Client: A glutamate on one strand of my target, a bacterial BrnT family toxin, meets both a lysine and an aromatic ring from my nanobody. How does the rest of the site fit together?

The target is: MAKHHVTCHEARQVLLSGPGIRFAEKGYTEGENVYAAFGQTPGGRYLAVFFIYKQTLKTAVIISARDMSDKERNAYGRK

The starting nanobody is: QVQLVETGGGLVQPGGSLRLSCTASGFSFDFYNMYWVRQAPGKGLEWLSEIDPDGSSTSYADSVKGRFTISRDNAKNTLYLQMNSLQPDDTAVYFCAKPRYAGLTPSFGNMYWGQGTQVTVSS

The two are predicted to dock like this:
């Protein structure tokens, strides 16, 4: 079964949508941890978007994205 | 930081069974596909199995399909490999692996690895 590819545009849409943010892992560089943004695109896709937040630059650098798992979508729908 | 600790290896006779565990810390375990990989003496790395973040989808290399079962318990941050019908060719160091990036097909160069646990199948 082939997964649907997530475009950079879709990932940016989620980040700009006021998504739920959860910690994913500590980054190699101090102040550059990895986070997951959970949100829905205008097209209706439920995505988890992984990004590094560079505190000194106040910039999010997207590193990957995927569809939410069933459990993530369930949790997202409750809040 | 990311830590993966494999346990459950040992010496077993052909036809025997072992269950491997991998305890994960330093990251949100339930966000990532997880993998089992092995390395037989003097050989390269072999991908064995993959499991999706919520455990809903699994896949296996042909060499272990039907004999090995991957599972995970996200409440305990633990990955498992149940190994049945073990044969001498299954002798290897077994590694738990986490991809660096979620949602992408990993390569061996983009994985975090545990220290491995030795499985030896011999009479």

Consultant: That glutamate is E25, numbering each chain sequentially rather than by an antibody scheme. It forms a salt bridge with binder K98 and lies against binder F27. In CDR1, S28 hydrogen-bonds to the same target strand, while F31 rests among target R22, A24, A36, F38 and F50. CDR2 reaches target S69 to K71, and CDR3 meets target F50, I63 and S64. All structures and binding changes here are computed predictions, with no laboratory measurement. Each variant is built on, and compared with, the best design so far, which I call the template.

Client: What does P53V do in CDR2?

Consultant: The modelled interface improves, and P53V enters the template. The proline only grazes target R66, and valine grazes both R66 and S69. Meanwhile, binder D30 loses its salt bridge to target R22, and binder Y112 lets go of target Y28. These contacts do not explain the gain, though replacing proline may relax the loop.

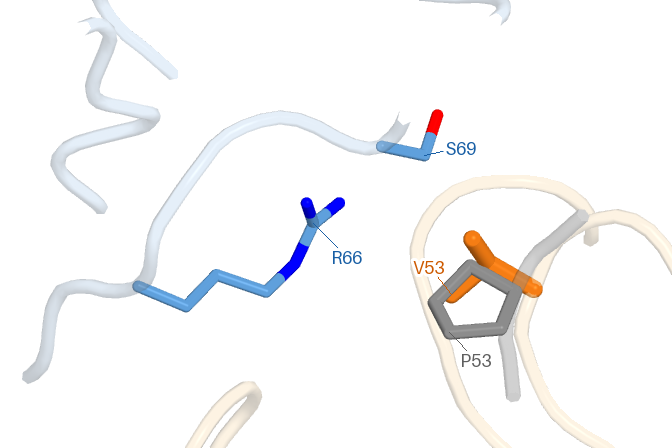
P53V beside target R66 and S69, with the old side chain gray, the new one orange and target residues blue. Dashes in these pictures mark polar contacts in a single prediction; a bond that most other predictions lack is treated as absent in the text.

Client: And F27G, in CDR1?

Consultant: It is predicted to bind far more weakly. The phenylalanine rests against target E25, and with glycine the nanobody cannot be placed reliably on the target. Removing the ring probably costs both a contact surface and support for the loop, which glycine also makes more flexible.

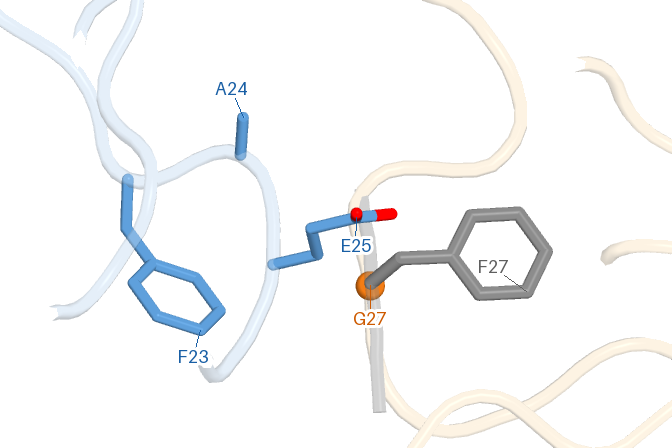
F27G with target F23, A24 and E25.

Client: How does L104Q fare in CDR3?

Consultant: It underperforms in silico, so leucine stays. Although L104 touches target S64 in the starting design, it has no consistent contact in this template, and neither does glutamine. Binder Y112 even regains target Y28, so the contacts leave the loss unexplained.

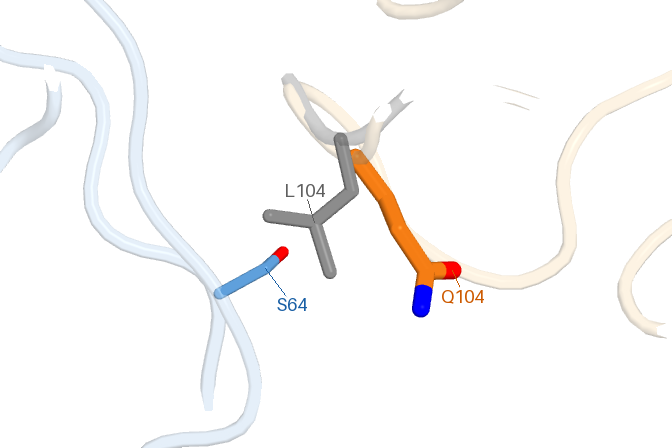
L104Q with target S64.

Client: What about Y32L, in CDR1?

Consultant: The modelled interface deteriorates sharply. In the template, the tyrosine hydrogen-bonds to target E25, which a leucine side chain cannot do. The variant has no trustworthy bound arrangement, so I can only infer that the hydroxyl, the ring or both help seat CDR1.

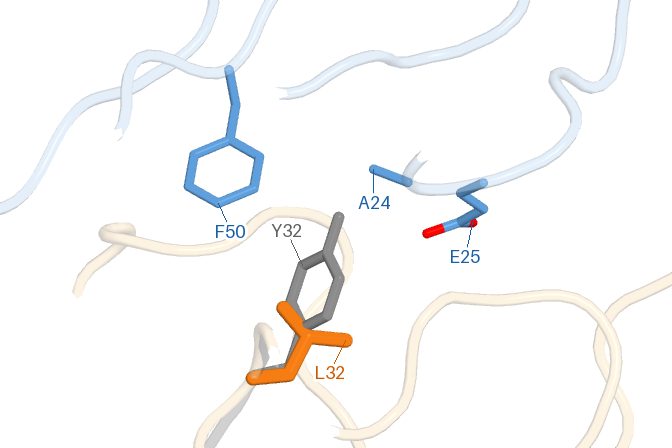
Y32L with target A24, E25 and F50.

Client: What happens with G103I in CDR3?

Consultant: Predicted binding is weaker. Glycine brushes target A65 and R66, whereas isoleucine finds no lasting partner, and binder V2 and Y112 both lose contact with target E25. A branched side chain may restrict the backbone enough to shift contacts elsewhere.

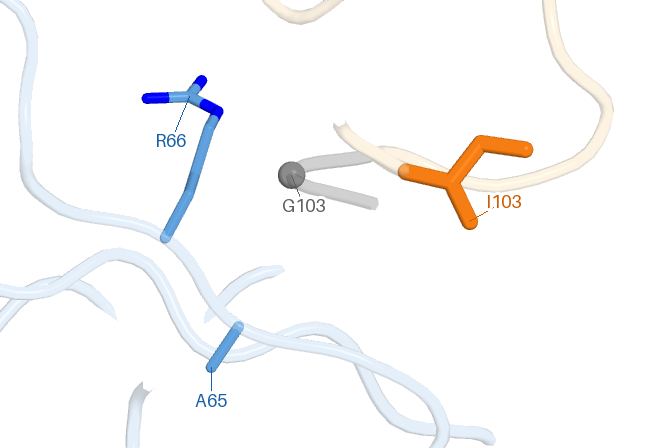
G103I with target A65 and R66.

Client: And next door, A102S?

Consultant: This variant outperforms the template in silico, and A102S is carried forward with P53V. Like alanine, serine sits against target F50 and hydrogen-bonds through its backbone to target S64. It adds a hydrogen bond to target R66. The hydroxyl seems small enough to reach that polar partner without spoiling the fit.

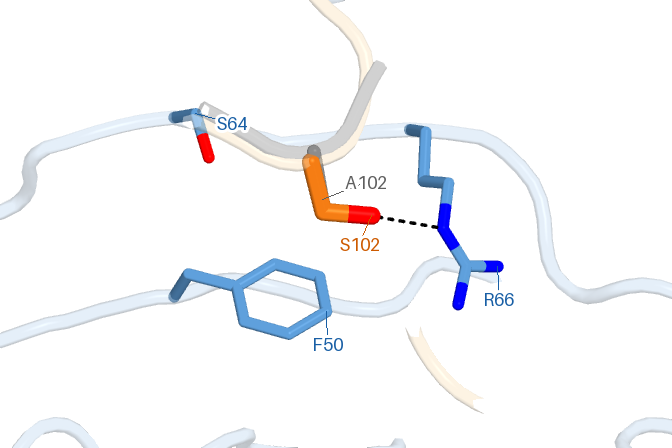
A102S with target F50, S64 and R66.

Client: What does Y101W do in the same loop?

Consultant: It underperforms by a wide margin in silico. Both rings lie against target I63, and binder Y112 gains contact with target Y28, so no lost contact accounts for it. The larger indole may simply fit this surface less well.

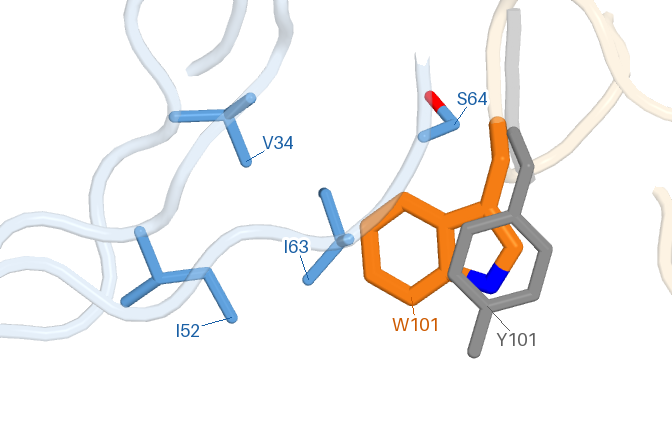
Y101W with target V34, I52, I63 and S64.

Client: How about G26K+Y101H, across CDR1 and CDR3?

Consultant: The pair is predicted to bind much more weakly. Binder G26 shares a backbone hydrogen bond with target K26, but the new lysine loses it and only skims target E25 and K26. Histidine keeps the tyrosine's contact with target I63. Glycine may permit the backbone shape that bond needs, although either mutation could be responsible.

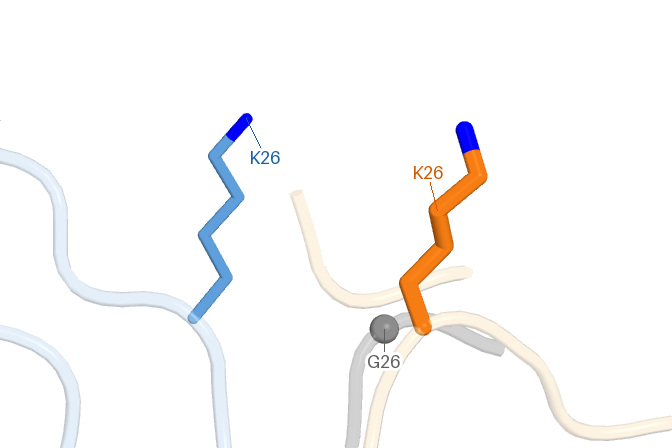
The binder mutation G26K with target K26.

Client: What comes of F31L+S56D, in CDR1 and CDR2?

Consultant: Tighter binding is predicted, and both mutations join the template. Leucine gives up target A36 but still nestles against R22, A24, F38 and F50, keeping the backbone hydrogen bond to target R66. Neither serine nor aspartate at binder position 56 has a stable contact. Elsewhere, binder D30 recovers its salt bridge with target R22, and binder D54 gains hydrogen bonds to target S69 and the D70 backbone. A smaller hydrophobic group may let the loops settle, but neither mutation can be credited alone.

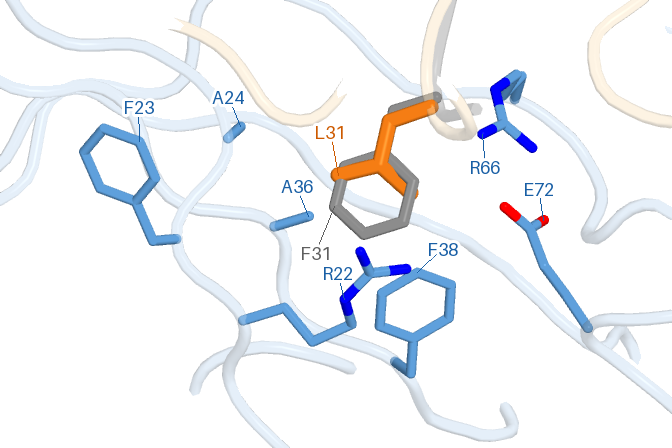
F31L with target R22, F23, A24, A36, F38, R66 and E72.

Client: Back in CDR3, what about S102N?

Consultant: The modelled interface deteriorates greatly. Asparagine retains the contacts with target F50 and S64 but loses serine's hydrogen bond to R66. Binder G26 also loses its bond to target K26, and binder L104 comes off target S64, which it touches in this template. Polarity alone seems insufficient, perhaps because the amide is too bulky here.

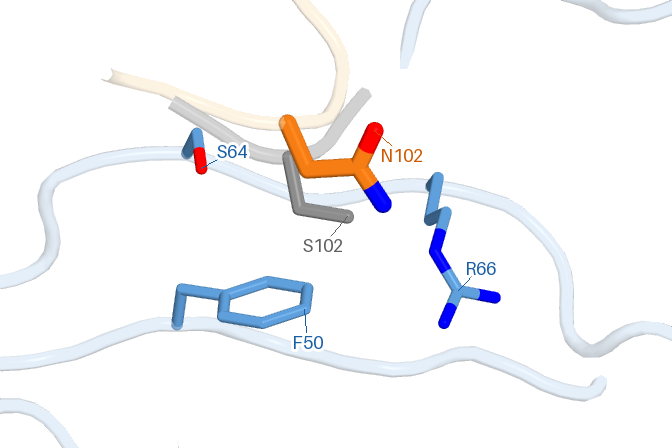
S102N with target F50, S64 and R66.

Client: And Y32N+Y101T?

Consultant: Together they underperform heavily in silico. Binder Y32 leans on target A24 and hydrogen-bonds to E25, while the shorter asparagine holds neither. Threonine still touches target I63. The hydrogen bonds from binder S102 to target R66 and from binder Y112 to target E25 also disappear, though binder R100 gains one to target Y28. This fits a need for tyrosine at position 32 without isolating it.

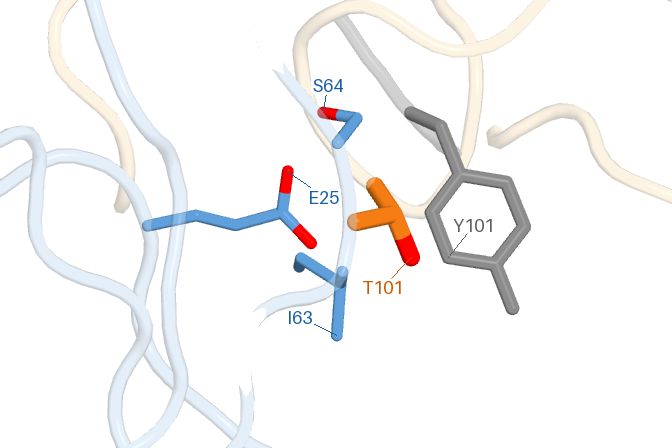
Y101T with target E25, I63 and S64.

Client: What is the effect of D30Q+D54W, in CDR1 and CDR2?

Consultant: Binding is expected to be far weaker. Neutral glutamine loses the salt bridge to target R22 and merely brushes E72, and binder L31 slips off R22 too. Tryptophan keeps a hydrogen bond to target S69 and lies against K71 and E72, but loses the aspartate's hydrogen bonds with D70 and K71. Aspartate often suits the exposed backbone at the start of a helix, as here, so added bulk is probably a poor exchange. Each mutation's share remains unknown.

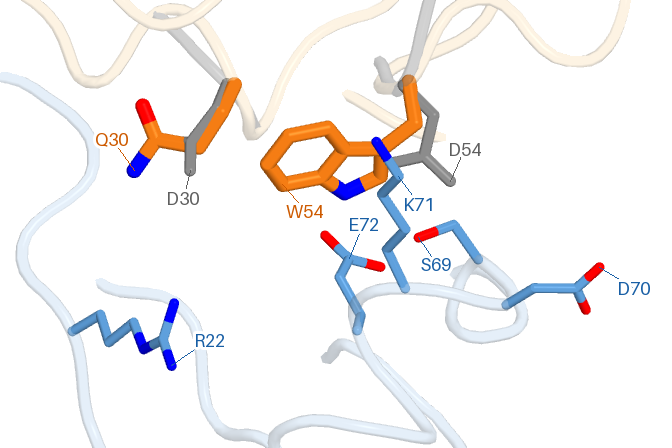
D30Q+D54W with target R22, S69, D70, K71 and E72.

Client: How does G103Q compare with the template?

Consultant: It underperforms in silico. Glutamine makes fuller contact with target A65 and R66 than glycine does, but binder L104 loses target S64. Since isoleucine also falls short here, the loop may prefer glycine's backbone freedom to extra contact.

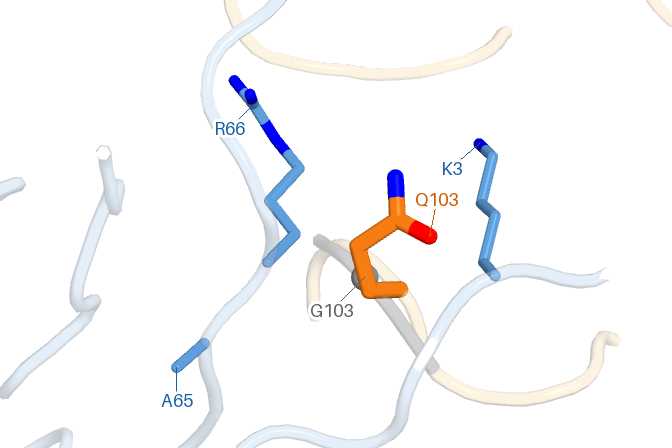
G103Q with target K3, A65 and R66.

Client: And S102G?

Consultant: Predicted binding weakens markedly. Glycine preserves the backbone bond to target S64 but loses both the contact with F50 and the hydrogen bond to R66. Binder Y32 picks up target F50, while binder V2 and Y112 leave target E25, and binder R100 and Y112 engage target Y28. A small side chain at position 102 seems to keep the wider interface aligned.

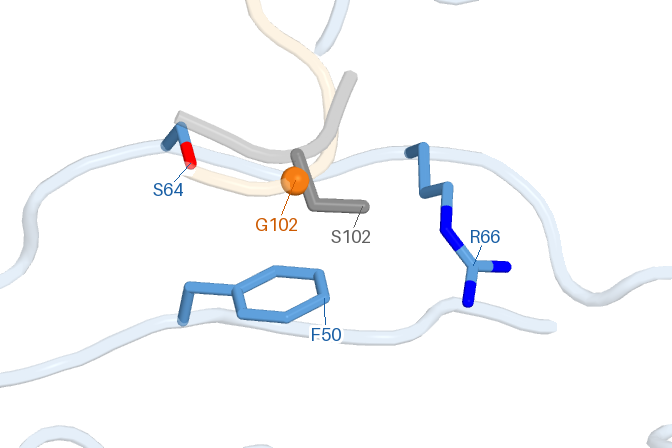
S102G with target F50, S64 and R66.

Client: What does R100F do, also in CDR3?

Consultant: The modelled interface is essentially unchanged, and the template keeps arginine. Either side chain makes only glancing contact with target E25. That suggests the arginine's charge contributes little, despite the nearby acid.

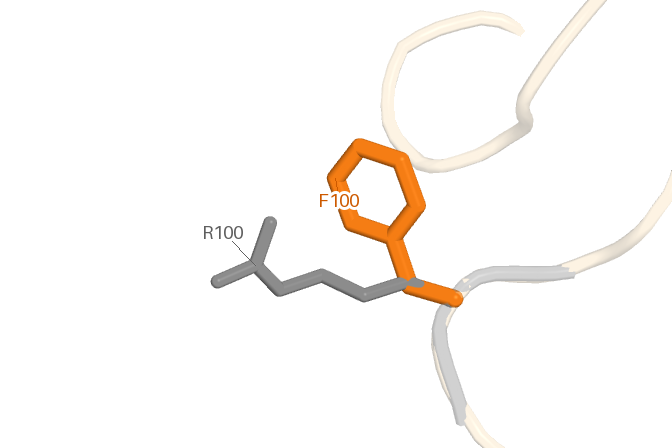
R100F, with no target residue close enough to be drawn.

Client: What about S28Y, in the binder's CDR1?

Consultant: It is predicted to bind much more weakly. Tyrosine keeps the backbone pairing and contact with target A24, but it rests against F23 instead of hydrogen-bonding to that residue's backbone as serine does. Binder V2 and F27 lose target E25, and binder G26 loses target K26, while binder R100 and Y112 gain bonds to target Y28. The large ring probably pushes neighboring residues off the strand.

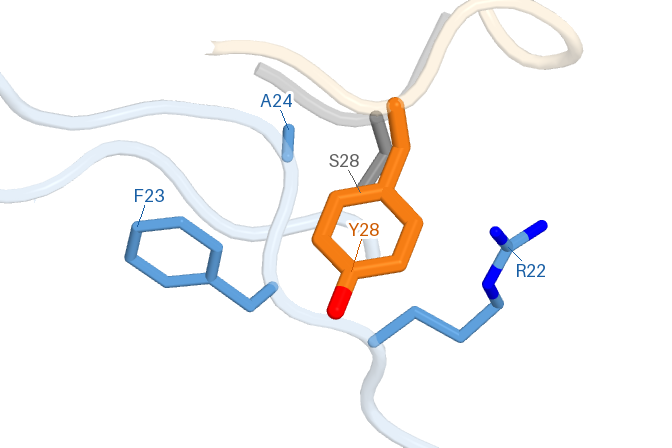
The binder mutation S28Y with target R22, F23 and A24.

Client: And Y101F?

Consultant: It performs about the same in silico, so tyrosine stays. Phenylalanine lies against target I63 just as tyrosine does, which suggests the hydroxyl is dispensable. Set beside the tryptophan result, this points to ring size and shape as what matters.

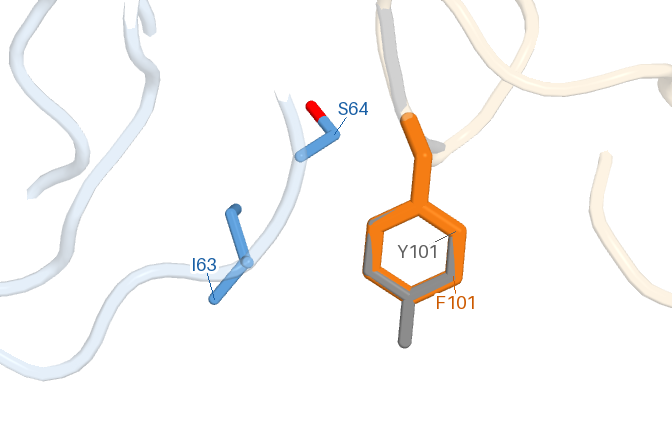
Y101F with target I63 and S64.

Client: Which design comes out best overall?

Consultant: The one carrying F31L+P53V+S56D+A102S. It is predicted to bind far more tightly than the starting nanobody, and its interface is modelled with confidence.

Its sequence is: QVQLVETGGGLVQPGGSLRLSCTASGFSFDLYNMYWVRQAPGKGLEWLSEIDVDGDSTSYADSVKGRFTISRDNAKNTLYLQMNSLQPDDTAVYFCAKPRYSGLTPSFGNMYWGQGTQVTVSS

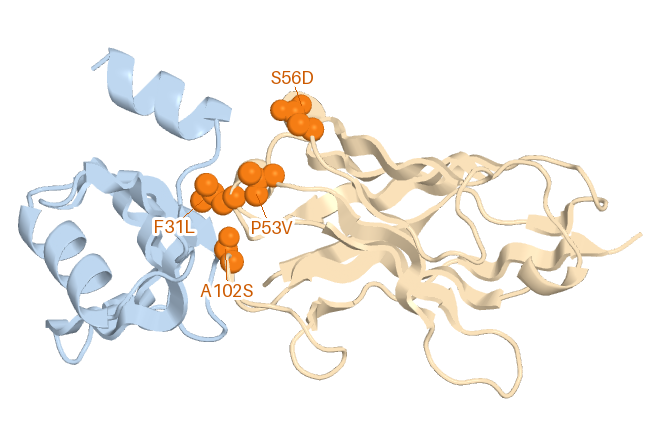
The whole final complex, with the target pale blue, the binder pale orange and side chains that differ from the start as orange spheres.

Client: So what does this target want from a binder?

Consultant: The predictions favor a CDR1 that lies closely along target R22 to K26. That means a small, hydrogen-bonding serine at binder position 28, with aromatic F27 and Y32 meeting target E25 alongside binder V2, K98 and Y112. Binder position 31 supplies a hydrophobic side chain for the patch around target F38 and F50, with leucine favored in company with S56D. Aspartates at binder positions 30 and 54 suit target R22 and the start of the helix at D70, though their evidence comes from a joint change. Valine is preferred over proline at binder position 53.

In CDR3, the predictions favor tyrosine or phenylalanine at position 101 against target I63, serine at 102 to touch target F50 while bonding to R66, and glycine at 103. Leucine does better than glutamine at 104, while 100 accepts arginine or phenylalanine. They argue against stripping the rings from binder positions 27 and 32, adding bulk at 28, 101, 102 or 103, and removing the side chain at 102.